Engineer: The target is a DUF4440 domain-containing protein from Algoriphagus: MITESELIRLSQEKFEKWEKSDLDSISNLFDDQGVLICSNGKPETKSEILEIVKSGSMALKNLHLQWAFARVYGNTGVVHGEGEITYAIKGEEHSGGLHFLDVWVEREGGWKLVSSHFNEPH

The starting design is a 67-residue minibinder: MTQEEKRAVAFDRIVEALQNDDDEEFEEAKEAYIEAFPDEEDREIVKELSDHLREVIKQWIEEEKNQ

Predicted complex (target, then binder):
Amino acid sequence: MITESELIRLSQEKFEKWEKSDLDSISNLFDDQGVLICSNGKPETKSEILEIVKSGSMALKNLHLQWAFARVYGNTGVVHGEGEITYAIKGEEHSGGLHFLDVWVEREGGWKLVSSHFNEPH
Amino acid sequence: MTQEEKRAVAFDRIVEALQNDDDEEFEEAKEAYIEAFPDEEDREIVKELSDHLREVIKQWIEEEKNQ
């Protein structure tokens, strides 16, 4: 059974692999039906997420996690955290706080991300 | 107790309410979670994230049942 700490590590690993543009790792973390939602509320599909990472249209780096909570129930895990991050949208860099909420489900190939939601306080 | 302890307790209540499909407890837990954040911008974000979490959990539970 996955621990709360291991779930939080998976969410942190998502940010680390994104920073490195590691498409294979990102593809393995996201469920085939998984979505990314940013502040505009529009869900991006897995293929769109991979294109965003590949093209660098949204780049994420240097996450410094301030806090995170995780809860596991059955085959579902939820992580909500906040940290300081540097990100770039279409090459324009910003630094600031970021809330993220990740929903993970257990599949035969491991835990897969079915929803990742980023939102910034400012 | 501390703000962080209040956040953790309210977060646990949210997830448990969703696990139990308890709409009334979810709304109460969500309010407690929102109030555990001191900044108004954080509170708005926490509200949006909590509502979206409910939608995701319900959608995924329904999709698993229908497959």

How does it sit?

Analyst: It lies across the target's strands. Binder helix 1 covers target Phe69, Arg71 and Tyr73, helix 2 reaches His80, and helix 3 runs from His122 past Leu101 to Val114. All structures and changes in binding here are computed, not measured.

Engineer: Take H52R. In helix 3, His52 touches target Ile37 and His117 and hydrogen-bonds to Ser115.

Analyst: It ranks about the same, so the start remains the incumbent. Arginine keeps the packing without the Ser115 bond, suggesting that bond is dispensable.

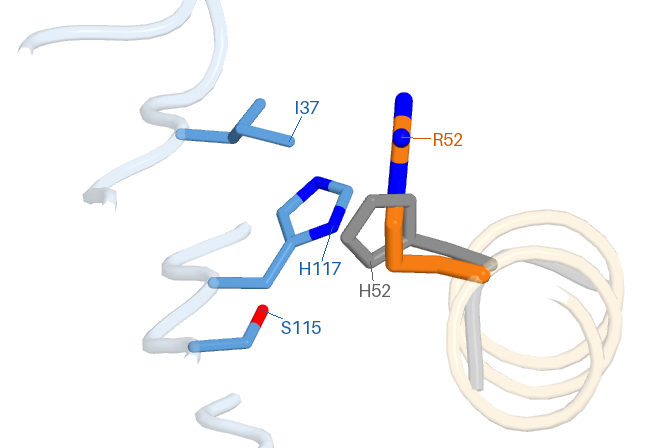
H52R beside target Ile37, Ser115 and His117, with the old side chain gray, the new one orange and target residues blue. Throughout, dashed lines are the polar contacts of just the one model drawn; the text goes by what most predictions agree on, which may be fewer bonds.

Engineer: What about R7P, where helix 1 rests against target Phe69?

Analyst: That is expected to hurt badly. Proline still touches Phe69, but it lacks a backbone NH and probably distorts the helix.

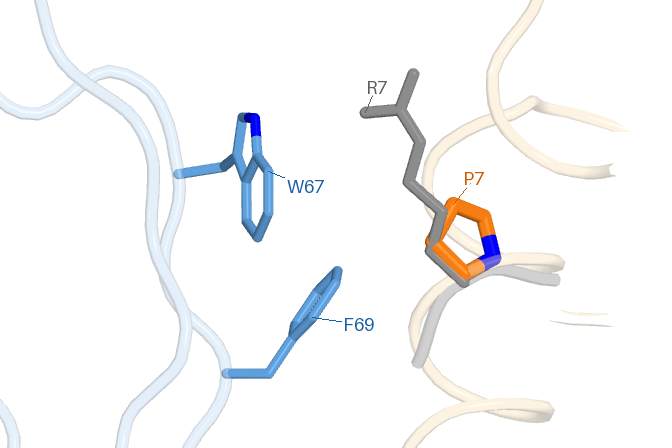
R7P with target Trp67 and Phe69.

Engineer: And D12F? Asp12, also in helix 1, has a backbone hydrogen bond with target Arg71.

Analyst: It ranks far worse. Phenylalanine lies against Arg71 and the bond disappears. A bulky hydrophobe may suit this charged spot less than a small acid does.

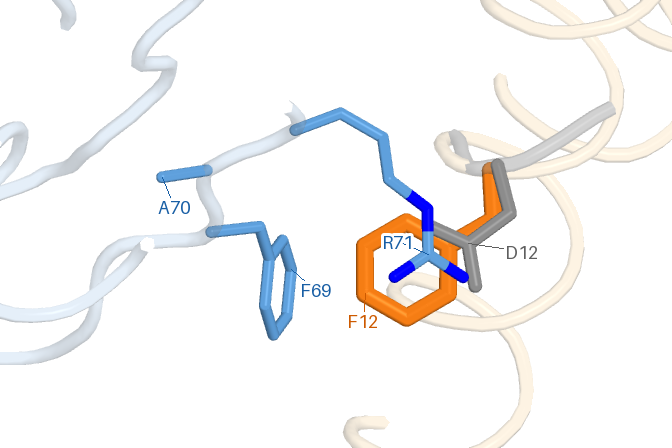
D12F with target Phe69, Ala70 and Arg71.

Engineer: Phe37, in a binder loop, contacts target Trp67 and His99. How does F37Y fare?

Analyst: It is computed to be unfavorable. Tyrosine keeps both partners, so the contacts don't explain the loss.

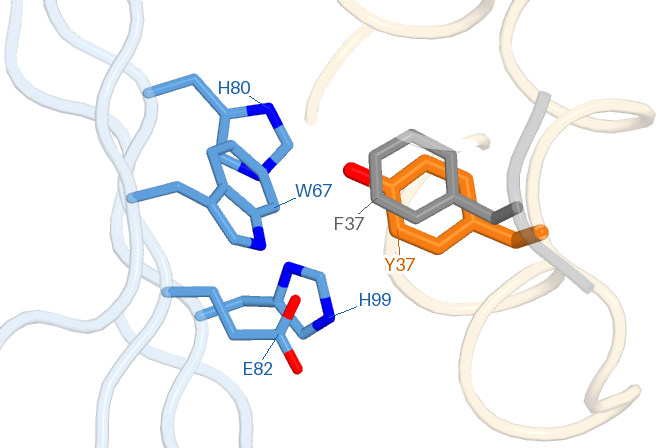
F37Y with target Trp67, His80, Glu82 and His99.

Engineer: V15K changes a helix 1 valine that nestles against target Arg71 and Tyr73.

Analyst: It ranks much worse, and the binder can't be placed reliably. A long, positive side chain beside Arg71 plausibly brings both crowding and repulsion.

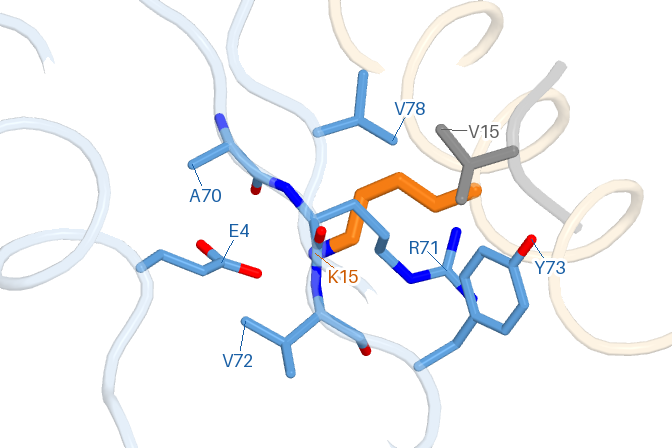
V15K laid onto the earlier design's pose, near target Arg71, Tyr73 and Val78.

Engineer: What of I45K? In helix 3, Ile45 meets target His99, Asn119, Glu120 and Pro121.

Analyst: The mutation is computed to be neutral. Lysine retains His99 and Asn119 and hydrogen-bonds to the backbone of target Gly97, perhaps offsetting the lost packing.

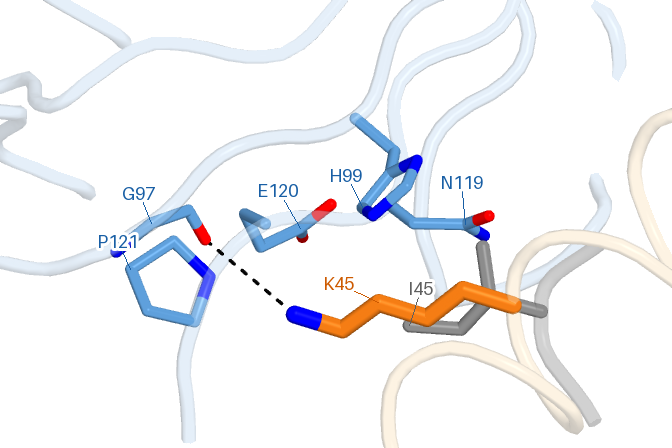
I45K with target Gly97, His99, Asn119, Glu120 and Pro121.

Engineer: And I45H, replacing that same isoleucine?

Analyst: This design ranks worse. Like lysine, histidine keeps only the His99 and Asn119 packing, but it adds no Gly97 bond, which may be the difference.

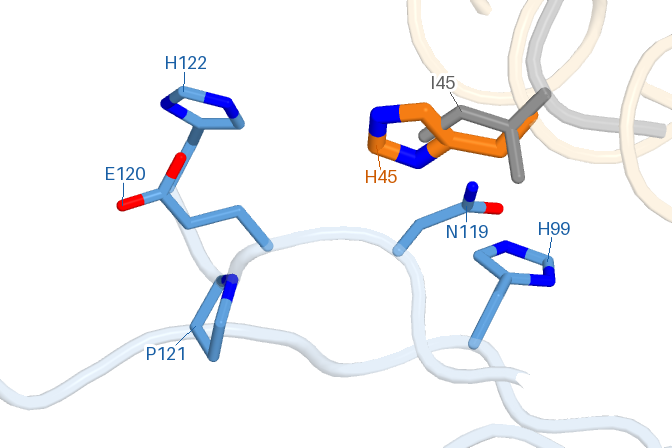
I45H with target His99, Asn119, Glu120 and Pro121.

Engineer: In helix 2, Tyr33 leans on target His80 and hydrogen-bonds to it. What does Y33R do?

Analyst: It is expected to hurt a great deal, although arginine makes both kinds of contact. The aromatic ring itself may matter, for the interface or the binder's fold.

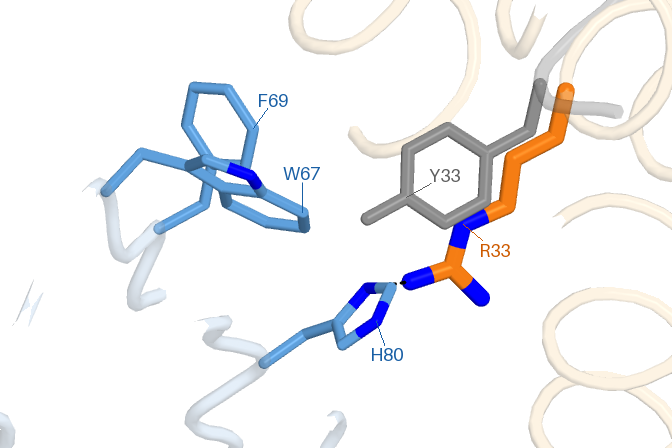
Y33R with target Trp67, Phe69 and His80.

Engineer: How about E63S? Glu63, late in helix 3, has no lasting contact with the target.

Analyst: The ranking holds level. Serine makes none either, so this position seems peripheral.

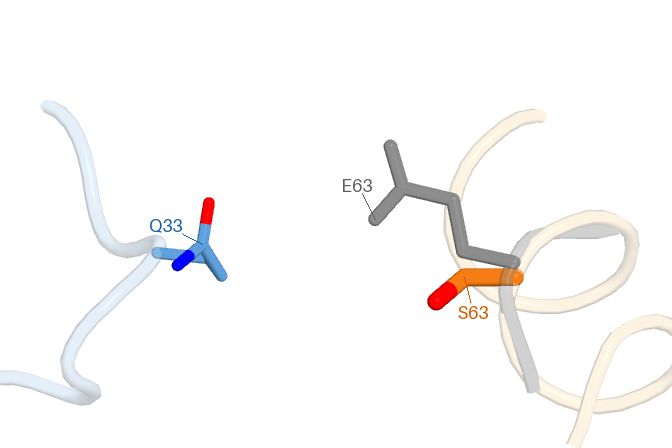
E63S with target Gln33.

Engineer: Glu16 in helix 1 also lacks a regular partner. What happens with E16D?

Analyst: No real change is expected. Aspartate forms a salt bridge with target Arg71, but such pairs often gain little when they compete with water.

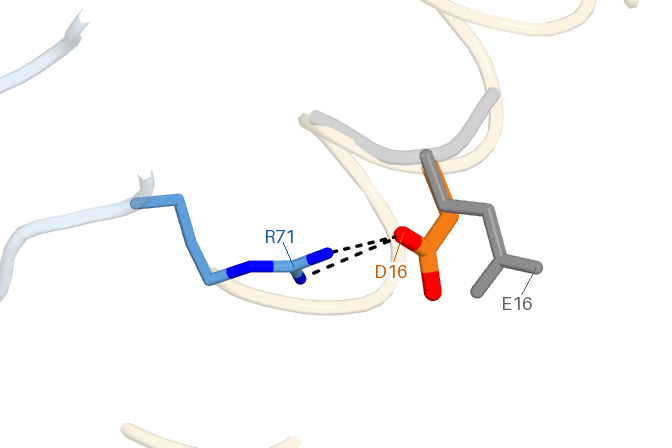
E16D with target Arg71.

Engineer: Consider L49R. Leu49, midway along helix 3, sits among target His80, His99, Leu101 and His117.

Analyst: That is computed to be highly unfavorable, and the binding mode becomes uncertain. Arginine probably forces a charge into a buried spot that suits a hydrophobe.

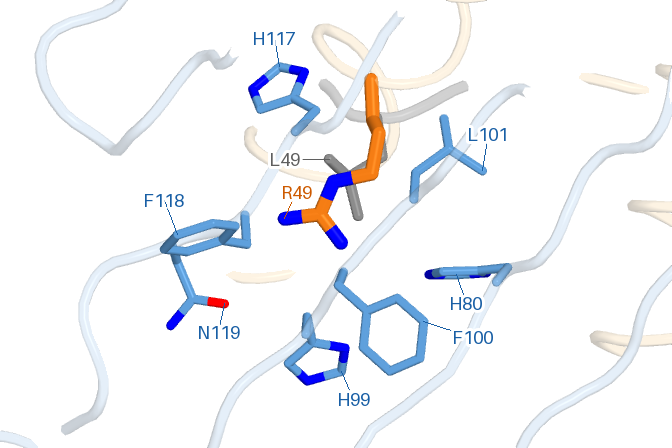
L49R with target His80, His99, Leu101 and His117.

Engineer: Asp42, early in helix 3, hydrogen-bonds to target His99 but lies near the like-charged Glu82. What about D42W?

Analyst: It ranks far worse, with no dependable placement. Tryptophan removes the like charge, but it is probably too bulky and cannot accept a hydrogen bond as aspartate can.

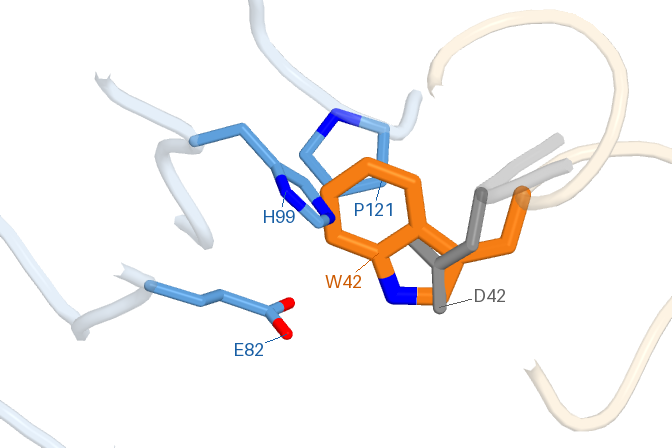
D42W laid onto the earlier design's pose, near target Glu82, His99 and Pro121.

Engineer: E64K reverses a charge at the end of helix 3, where Glu64 only grazes target Arg107.

Analyst: It ranks much the same. Lysine hydrogen-bonds to target Asn75, but this edge is probably too exposed for that to count. The start is still the incumbent.

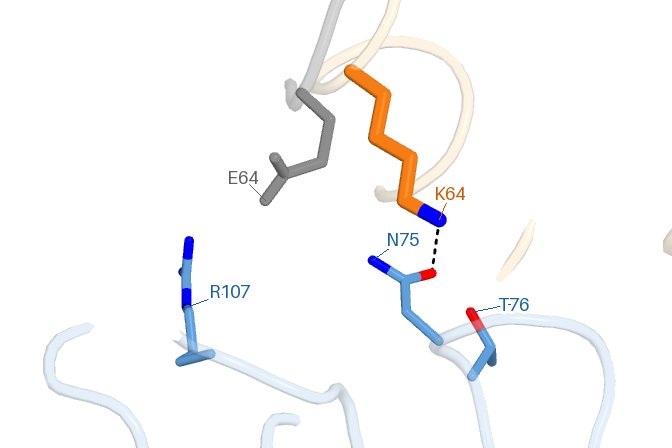
E64K with target Asn75, Thr76 and Arg107.

Engineer: And S50Y? Ser50, in helix 3, makes no consistent target contact.

Analyst: It is expected to help, and becomes the incumbent. Tyrosine lies against target His80 and Leu101 and hydrogen-bonds to His80, likely filling space that serine leaves empty. Its neighbors adjust: binder Val46 gains contact with His80 while Phe11 and Leu49 lose it, and Tyr33 reaches target Phe69.

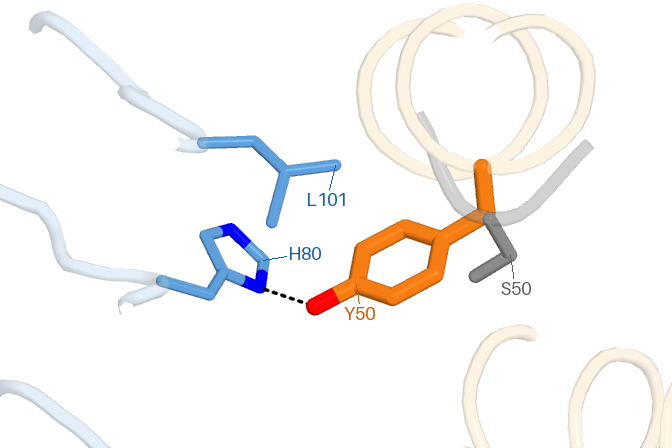
S50Y with target His80 and Leu101.

Engineer: Then Y50F, which removes the hydroxyl from that tyrosine against His80 and Leu101?

Analyst: It ranks level with the incumbent, so tyrosine stays. Phenylalanine keeps the packing without the hydrogen bond, suggesting the ring supplies most of the predicted gain.

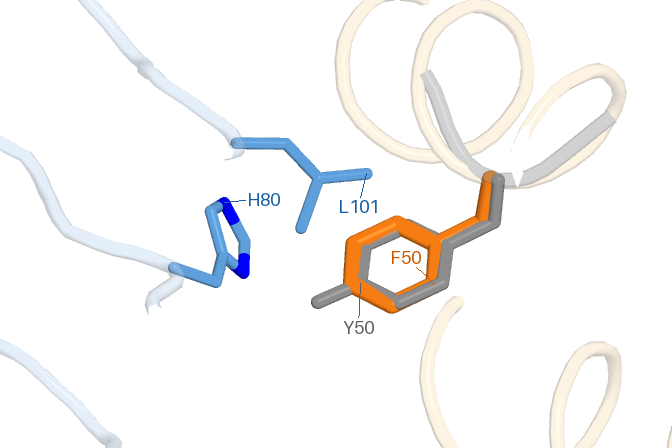
Y50F with target His80 and Leu101.

Engineer: In the incumbent, Trp60 of helix 3 touches target Val105 and Val114. How does W60L compare?

Analyst: It is computed to be favorable, and joins S50Y in the new incumbent. Leucine touches the same valines, and binder Val56 gains contact with target Val103. The smaller hydrophobe may let the helix settle closer.

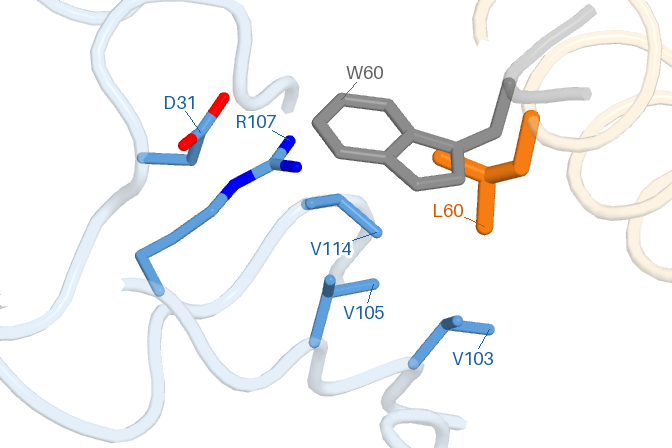
W60L with target Val103, Val105, Arg107 and Val114.

Engineer: What about E16A, with Glu16 still lacking a partner on the target?

Analyst: It is expected neither to help nor to hurt. Alanine has no partner either, and together with E16D this suggests charge matters little here.

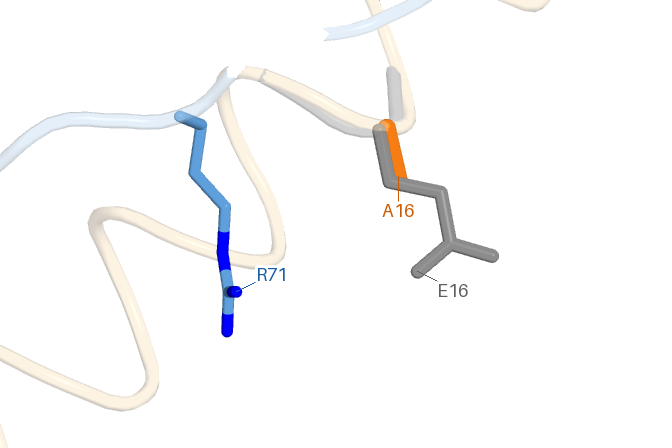
E16A with target Arg71.

Engineer: D42E lengthens the acid that bonds to target His99 near Glu82.

Analyst: The ranking is essentially unchanged, and the incumbent stays. Glutamate keeps the hydrogen bond and adds packing against His99, but remains near Glu82. Unlike tryptophan, it preserves the original chemistry, which probably explains the tolerance.

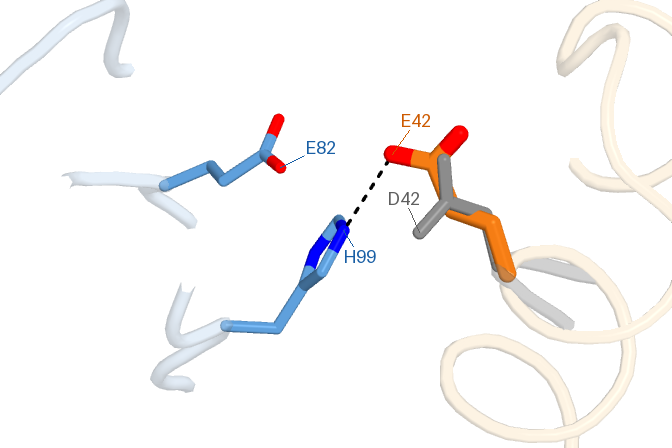
D42E with target Glu82 and His99.

Engineer: Which design is best overall?

Analyst: S50Y/W60L, which ranks far better than the start and has a confidently predicted interface: MTQEEKRAVAFDRIVEALQNDDDEEFEEAKEAYIEAFPDEEDREIVKELYDHLREVIKQLIEEEKNQ

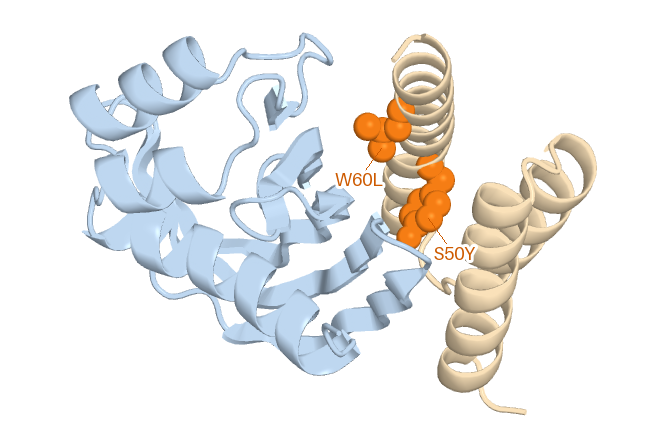
The final complex, with the target pale blue, the binder pale orange and the side chains changed by S50Y/W60L as orange spheres.

Engineer: So what does this target want from a binder?

Analyst: The predictions favor well-fitted hydrophobic packing across its strands. On helix 3, that means leucine at binder position 49 against target Leu101 and His117, an aromatic ring at 50 against His80 and Leu101, and leucine over tryptophan at 60 against Val105 and Val114.

Elsewhere they favor keeping binder Val15 against target Arg71 and Tyr73, Tyr33 at His80, Phe37 at Trp67 and His99, and an acid at 42 bonding to His99. Position 45 accepts isoleucine or lysine more readily than histidine.

They disfavor proline at binder position 7, large aromatics at 12 and 42, and positive charges at 15, 33 and 49. Extra polar contacts from positions 16 and 64 bring no predicted gain.